Mutating a minibinder against immunity protein Imm6

The binder covers a largely helical surface of the Clostridium immunity protein Imm6, where nonpolar side chains and glycines lie among charged residues, with loops at the edges. It meets this surface through its first and third helices. Every structure and binding effect described here is predicted by computation, not measured.

Target: MIIKLDGICENGKAAVALIMSEITLNSIEQHNTEYKFCRDAIDMCWEWLEGGNVNKYEICSLIANDNKCLADITSNTEDDKLGNKYGTIMISVSYVAWQAYNKENNYHYPQYLEIIDDEYLVELIKDLIEIDKFITEEI

Starting binder: MSKKKTKLDAIEKIAELSIEILAAKEKGDEEEKEKLYKEFDEILKDDDDEDSPSEVVEVARKTLKRLRKVLKIQ

Folding the sequences together gives this model.
């Protein structure tokens, strides 16, 4: 498989990140405590991408805030397999937040978005493939 | 065991097709876009026997729906 993002517009790249998060979320059982938060986070990102009334600060709050956020969910999950899935969703949401800043020509990113670029989107896709291979253990 | 390998192949194909559809839209190539949607549909139908409505196929259906909505807005 060859992953090439050439010729895809920035909205298209955000859509790719969200598609990866949908695949990841589908592999998490709905009774898991954090499933609804992740579902809601992904839906908010789609709303932003679809032209809805969601701004970049609201997307950023999904990643990091003082109450509930993907960074805490990811770091507090002790099961490596599940934690990696939450981490993948967090990276996808981070990429969307980064694109939301760029769309407004606002390059004063929160510190946790400063490392985001298109190479992270390529890595997200690769990590999804690796996570699924790891999940399918030798049975 | 072959089900798990087929699931991994489907995930990779979903990613590739999504990228190609978005690239075709950007080029304004409506014919290529429709061809790629049909390939997407073929993946969904290949596993349509009673023992294999996989989680991946359901994600692909939702993804295709979202993708069409995003492309219509864009």

Each variant is made from, and compared with, the best design so far, called the parent sequence.

If the binder takes on K62R and R66H, both in helix 3, its predicted engagement with the target is greatly enhanced. K62 has no steady contact, whereas R62 forms a salt bridge with target E22, although it lies near target R39. H66 keeps the packing on target W46, trades salt bridges to D43 and E50 for a hydrogen bond to E50, and escapes the like charge of R39. Binder K69 loses its bridge to E50. Either mutation could drive the gain, and both are carried forward.

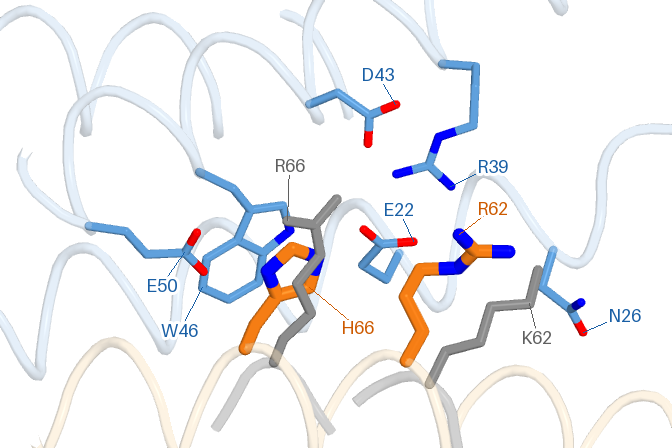
K62R and R66H near target E22, R39, W46 and E50, with old side chains gray, new ones orange and target residues blue. These views use one predicted model apiece and draw its polar contacts as dashes; the discussion ignores those that don't recur across predictions.

Following L22Y and V59S, the binder is predicted to bind far more weakly, and it cannot be placed reliably on the target. In the parent sequence, L22 rests on target I8 and G12, and V59 on target I23 and N26. Tyrosine may be too bulky and serine too small and polar for these sites.

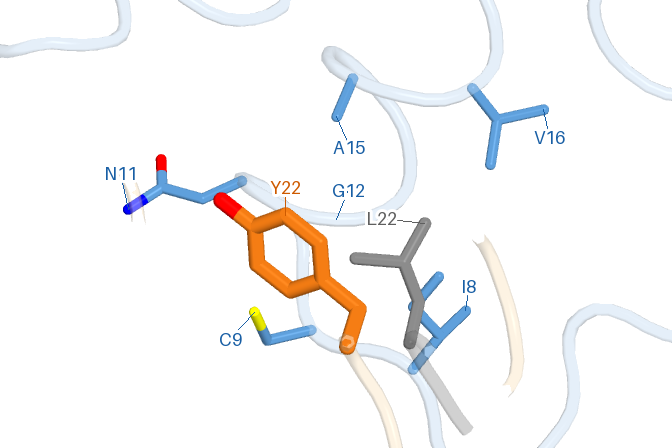
L22Y near target I8 and G12.

With L8K, the modelled interface is likely better than that of the parent sequence. The helix 1 leucine has no lasting contact in the parent, while lysine reaches target D132 and forms a salt bridge. Pairing with this loop acid plausibly explains the gain, and L8K is kept.

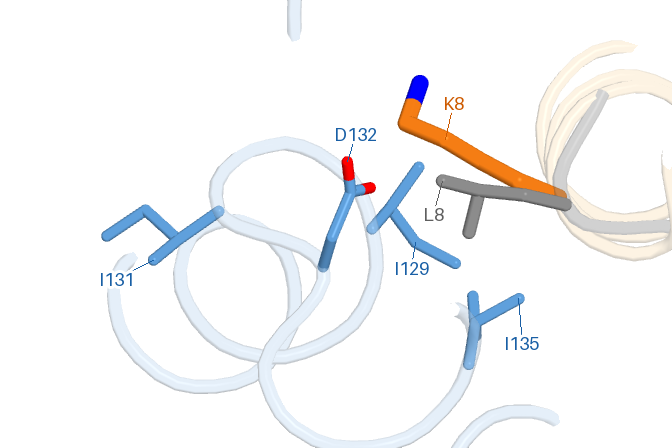
L8K near target D132.

Carrying A15V and R62K, the modelled complex appears about as stable as the parent. V15 presses on target M1, M20 and I129, which alanine only grazes. K62 gives up arginine's salt bridges, here to target E22 and D43, and remains near R39. The effects may cancel or both be small, and neither mutation is kept.

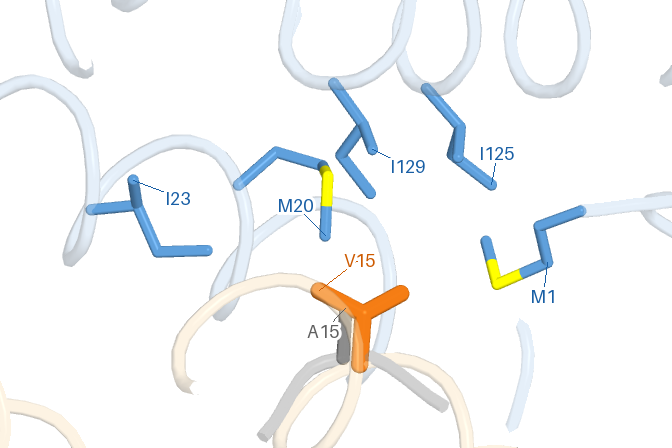
A15V near target M1, M20 and I129.

It would seem that E55Y with R62M leaves predicted affinity much lower. Y55 gains packing and a backbone hydrogen bond with target N26. M62 still touches target E22 but cannot form salt bridges. Lost charge pairing may contribute, yet R62K loses those bridges in the previous variant without such a drop, so tyrosine may share the blame.

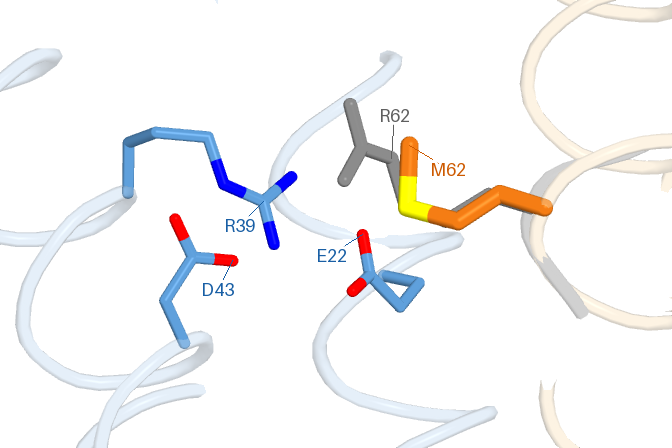
R62M near target E22, R39 and D43.

If the binder takes on E55K and T63I, its computed engagement is enhanced. E55 hardly reaches target N26, but K55 hydrogen-bonds with it and forms a salt bridge to target E138, as binder K7 now does too. I63 extends threonine's packing on target I19 to E22. Both the charge reversal beside an acid and the larger nonpolar side chain could help, and the pair joins the parent sequence.

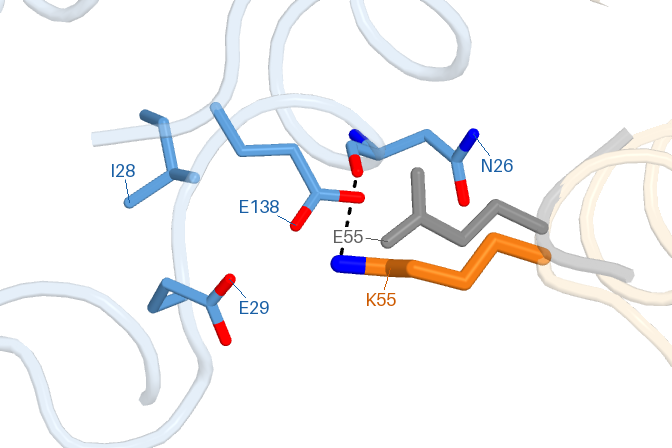
E55K near target N26 and E138.

Following D9L, the binder is predicted to bind about as strongly as before. Neither side chain at this helix 1 position holds a contact with the target, which probably explains the indifference. The parent sequence stands.

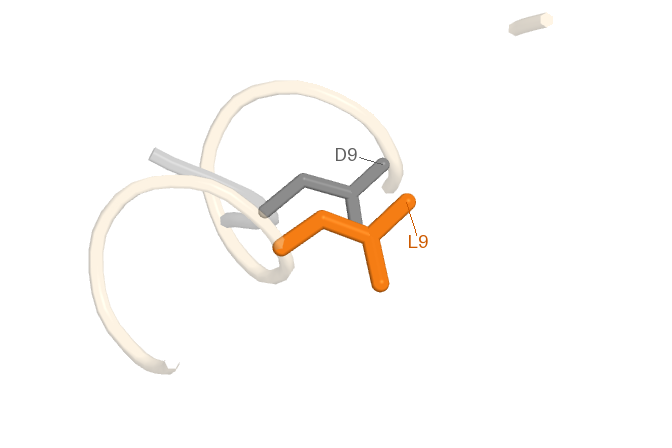
D9L, with no target residue close enough to show.

With L22F and E26Q, the modelled interface is likely worse than the parent's. F22 adds target A15 to leucine's partners, I8 and G12, while Q26 keeps target G7 but loses C9. Farther away, binder K7 and K55 lose contacts with target E138. Target G12 has no side chain and allows a close approach, so a ring there may push the binder out of position.

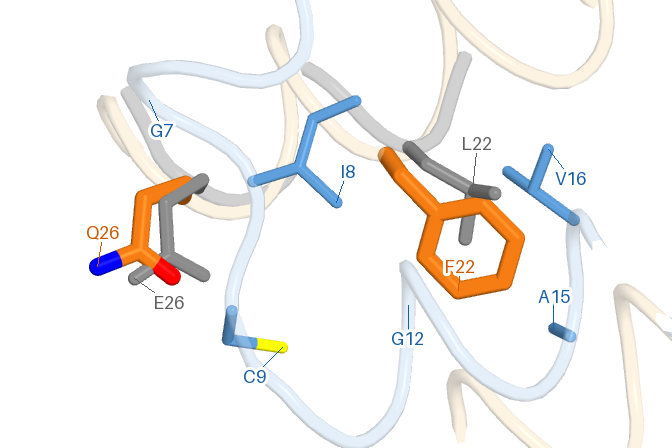
L22F and E26Q near target G7, I8, C9, G12 and A15.

Carrying E12I and E26Q, the modelled complex appears roughly as stable as the parent, which is retained. I12 lies against target I129 just as glutamate does. Q26 again loses target C9, and binder K55 loses its bridge to E138. Since E26Q is tolerated here, L22F is the likelier cause of the previous decline.

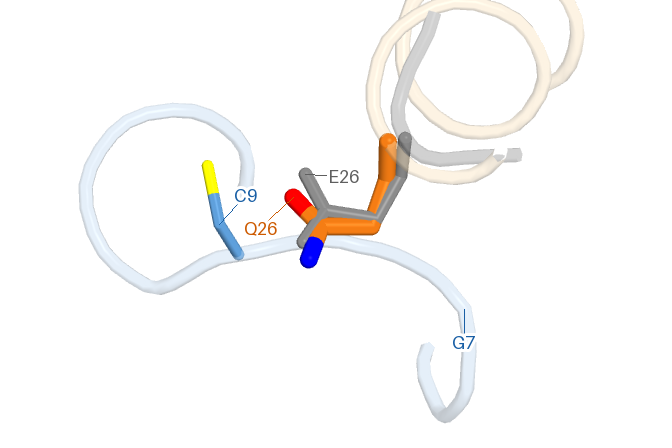
E26Q near target G7 and C9.

It would seem that I19Y with L22F leaves predicted affinity far lower. Binder I19 sits on target V16, but tyrosine leaves it for target K4 and I8, hydrogen-bonding to the K4 backbone. F22 again reaches target A15, and contacts with E138 again fall away. Two rings on neighbouring helical turns probably crowd a surface better suited to aliphatic side chains.

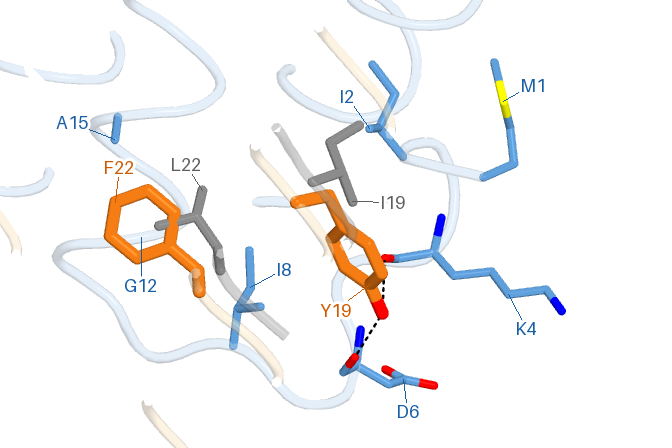
I19Y and L22F near target K4, I8, G12 and A15.

If the binder takes on K5Q and D9L, its predicted engagement is essentially preserved. Neither position keeps hold of the target before or after, so removing their charges seems to matter little. Neither mutation is adopted.

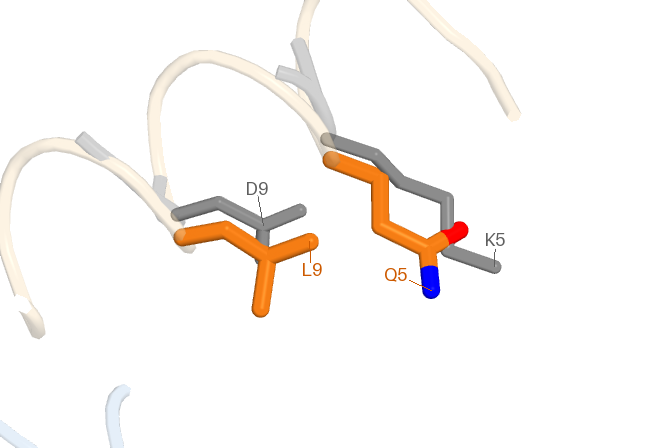
K5Q and D9L, with no target residue close enough to show.

Following A15V alone, the binder is expected to bind about as strongly as before. Valine exchanges alanine's contact with target I129 for M1 and M20, while binder I19 slips off target V16 and binder I11 off I135. The extra bulk seems to redistribute the packing without improving it, and alanine stays.

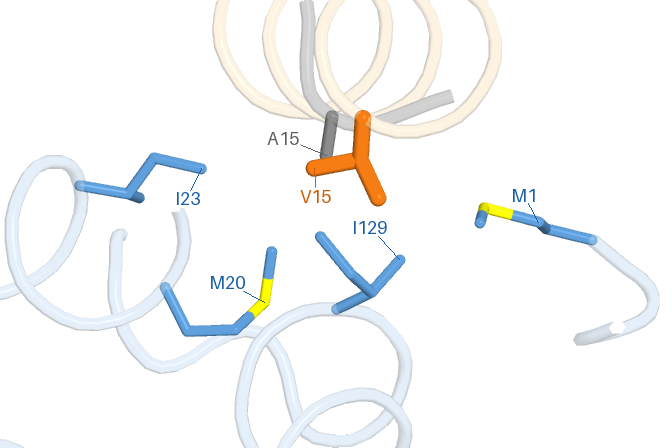
A15V near target M1, M20 and I129.

With E12L and A23L, the modelled interface is likely on a par with the parent's. Position 12 shifts from target I129 to L128, and L23 settles on target G7 and I8, which alanine scarcely meets. Binder K7, A15 and K55 each lose a contact, perhaps offsetting the added packing. The parent sequence is unchanged.

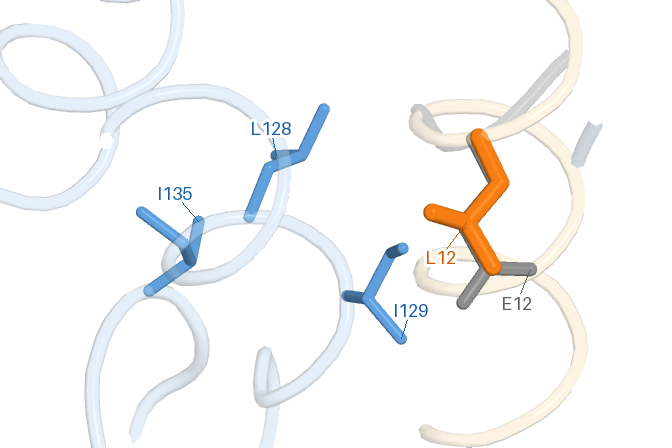
E12L near target L128 and I129.

Carrying L67W, the modelled complex appears far less stable than the parent, with no dependable binding arrangement. L67 in helix 3 lies against target I19. Tryptophan is probably too large for that space, though its contacts cannot be assigned.

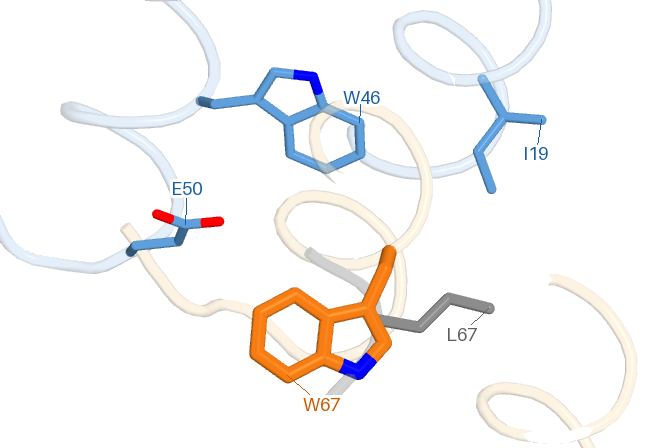
L67W, laid onto the parent's pose, near target I19, W46 and E50.

It would seem that K7R leaves predicted affinity about where it was. Arginine keeps the salt bridge with target E138 and swaps packing on T136 for a hydrogen bond to N26. Either positive side chain appears to serve, and lysine remains.

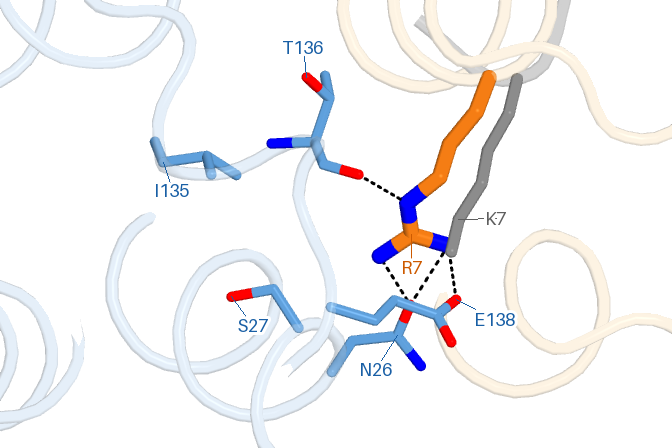
K7R near target N26, T136 and E138.

If the binder takes on R62K and H66N, its predicted engagement is impaired. K62 loses target E22 but stays near the like charge of R39. N66 still touches target W46 but lacks histidine's hydrogen bond to E50, and binder K55 lets go of E138. R62K is tolerated earlier alongside A15V, which hints that H66N, or the combination, is the costly part.

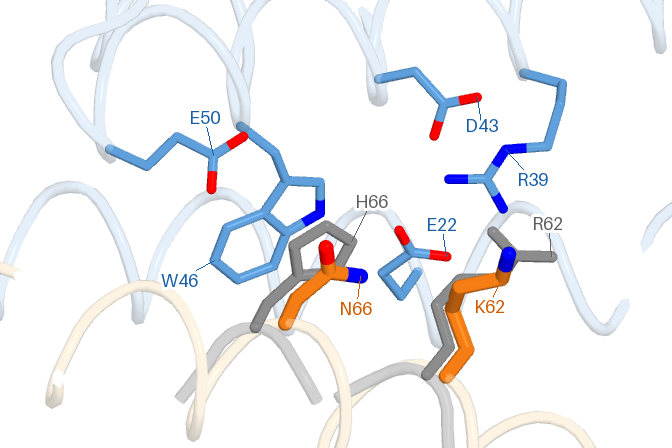
R62K and H66N near target E22, R39, W46 and E50.

Following T6K, the binder is predicted to bind much as before. Neither threonine nor lysine engages the target, and the loss of packing between binder K55 and target E138 has no evident cost. T6K is not retained.

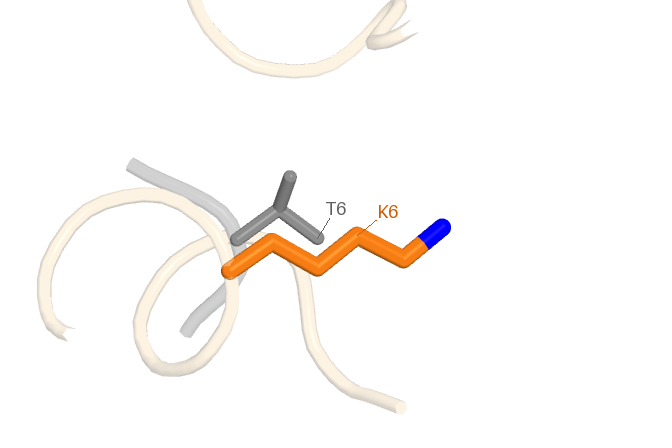
T6K, with no target residue close enough to show.

The best design overall carries L8K, E55K, K62R, T63I and R66H. It is predicted to bind far better than the starting binder, and its interface is modelled with confidence.

Final binder: MSKKKTKKDAIEKIAELSIEILAAKEKGDEEEKEKLYKEFDEILKDDDDEDSPSKVVEVARRILKHLRKVLKIQ

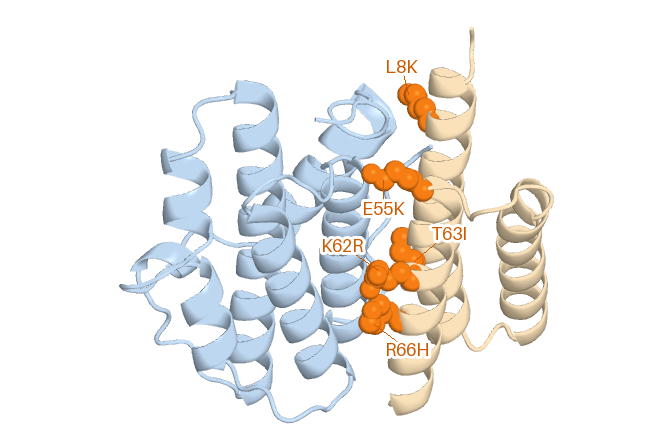
The final complex, with the target pale blue, the binder pale orange and side chains that differ from the start as orange spheres.

The predictions favor aliphatic side chains at the centre of this interface: binder I19 on target V16, binder L22 on target I8 and G12, and binder I63 and L67 on target I19, with binder V59 beside target N26. Aromatic replacements at 19, 22 and 67 are best avoided, since every variant containing one fares worse, although only L67W is tested alone.

Around that centre, the predictions favor partners for the target's acids: lysine at binder position 8 for D132, lysine at 55 and lysine or arginine at 7 for E138, arginine at 62 for E22, and histidine at 66 to lie on W46 and hydrogen-bond to E50. Of these, only L8K shows a gain by itself. Added nonpolar surface at binder positions 12, 15 and 23 brings no predicted benefit, nor do the changes tried at 5, 6 and 9, which stay clear of the target.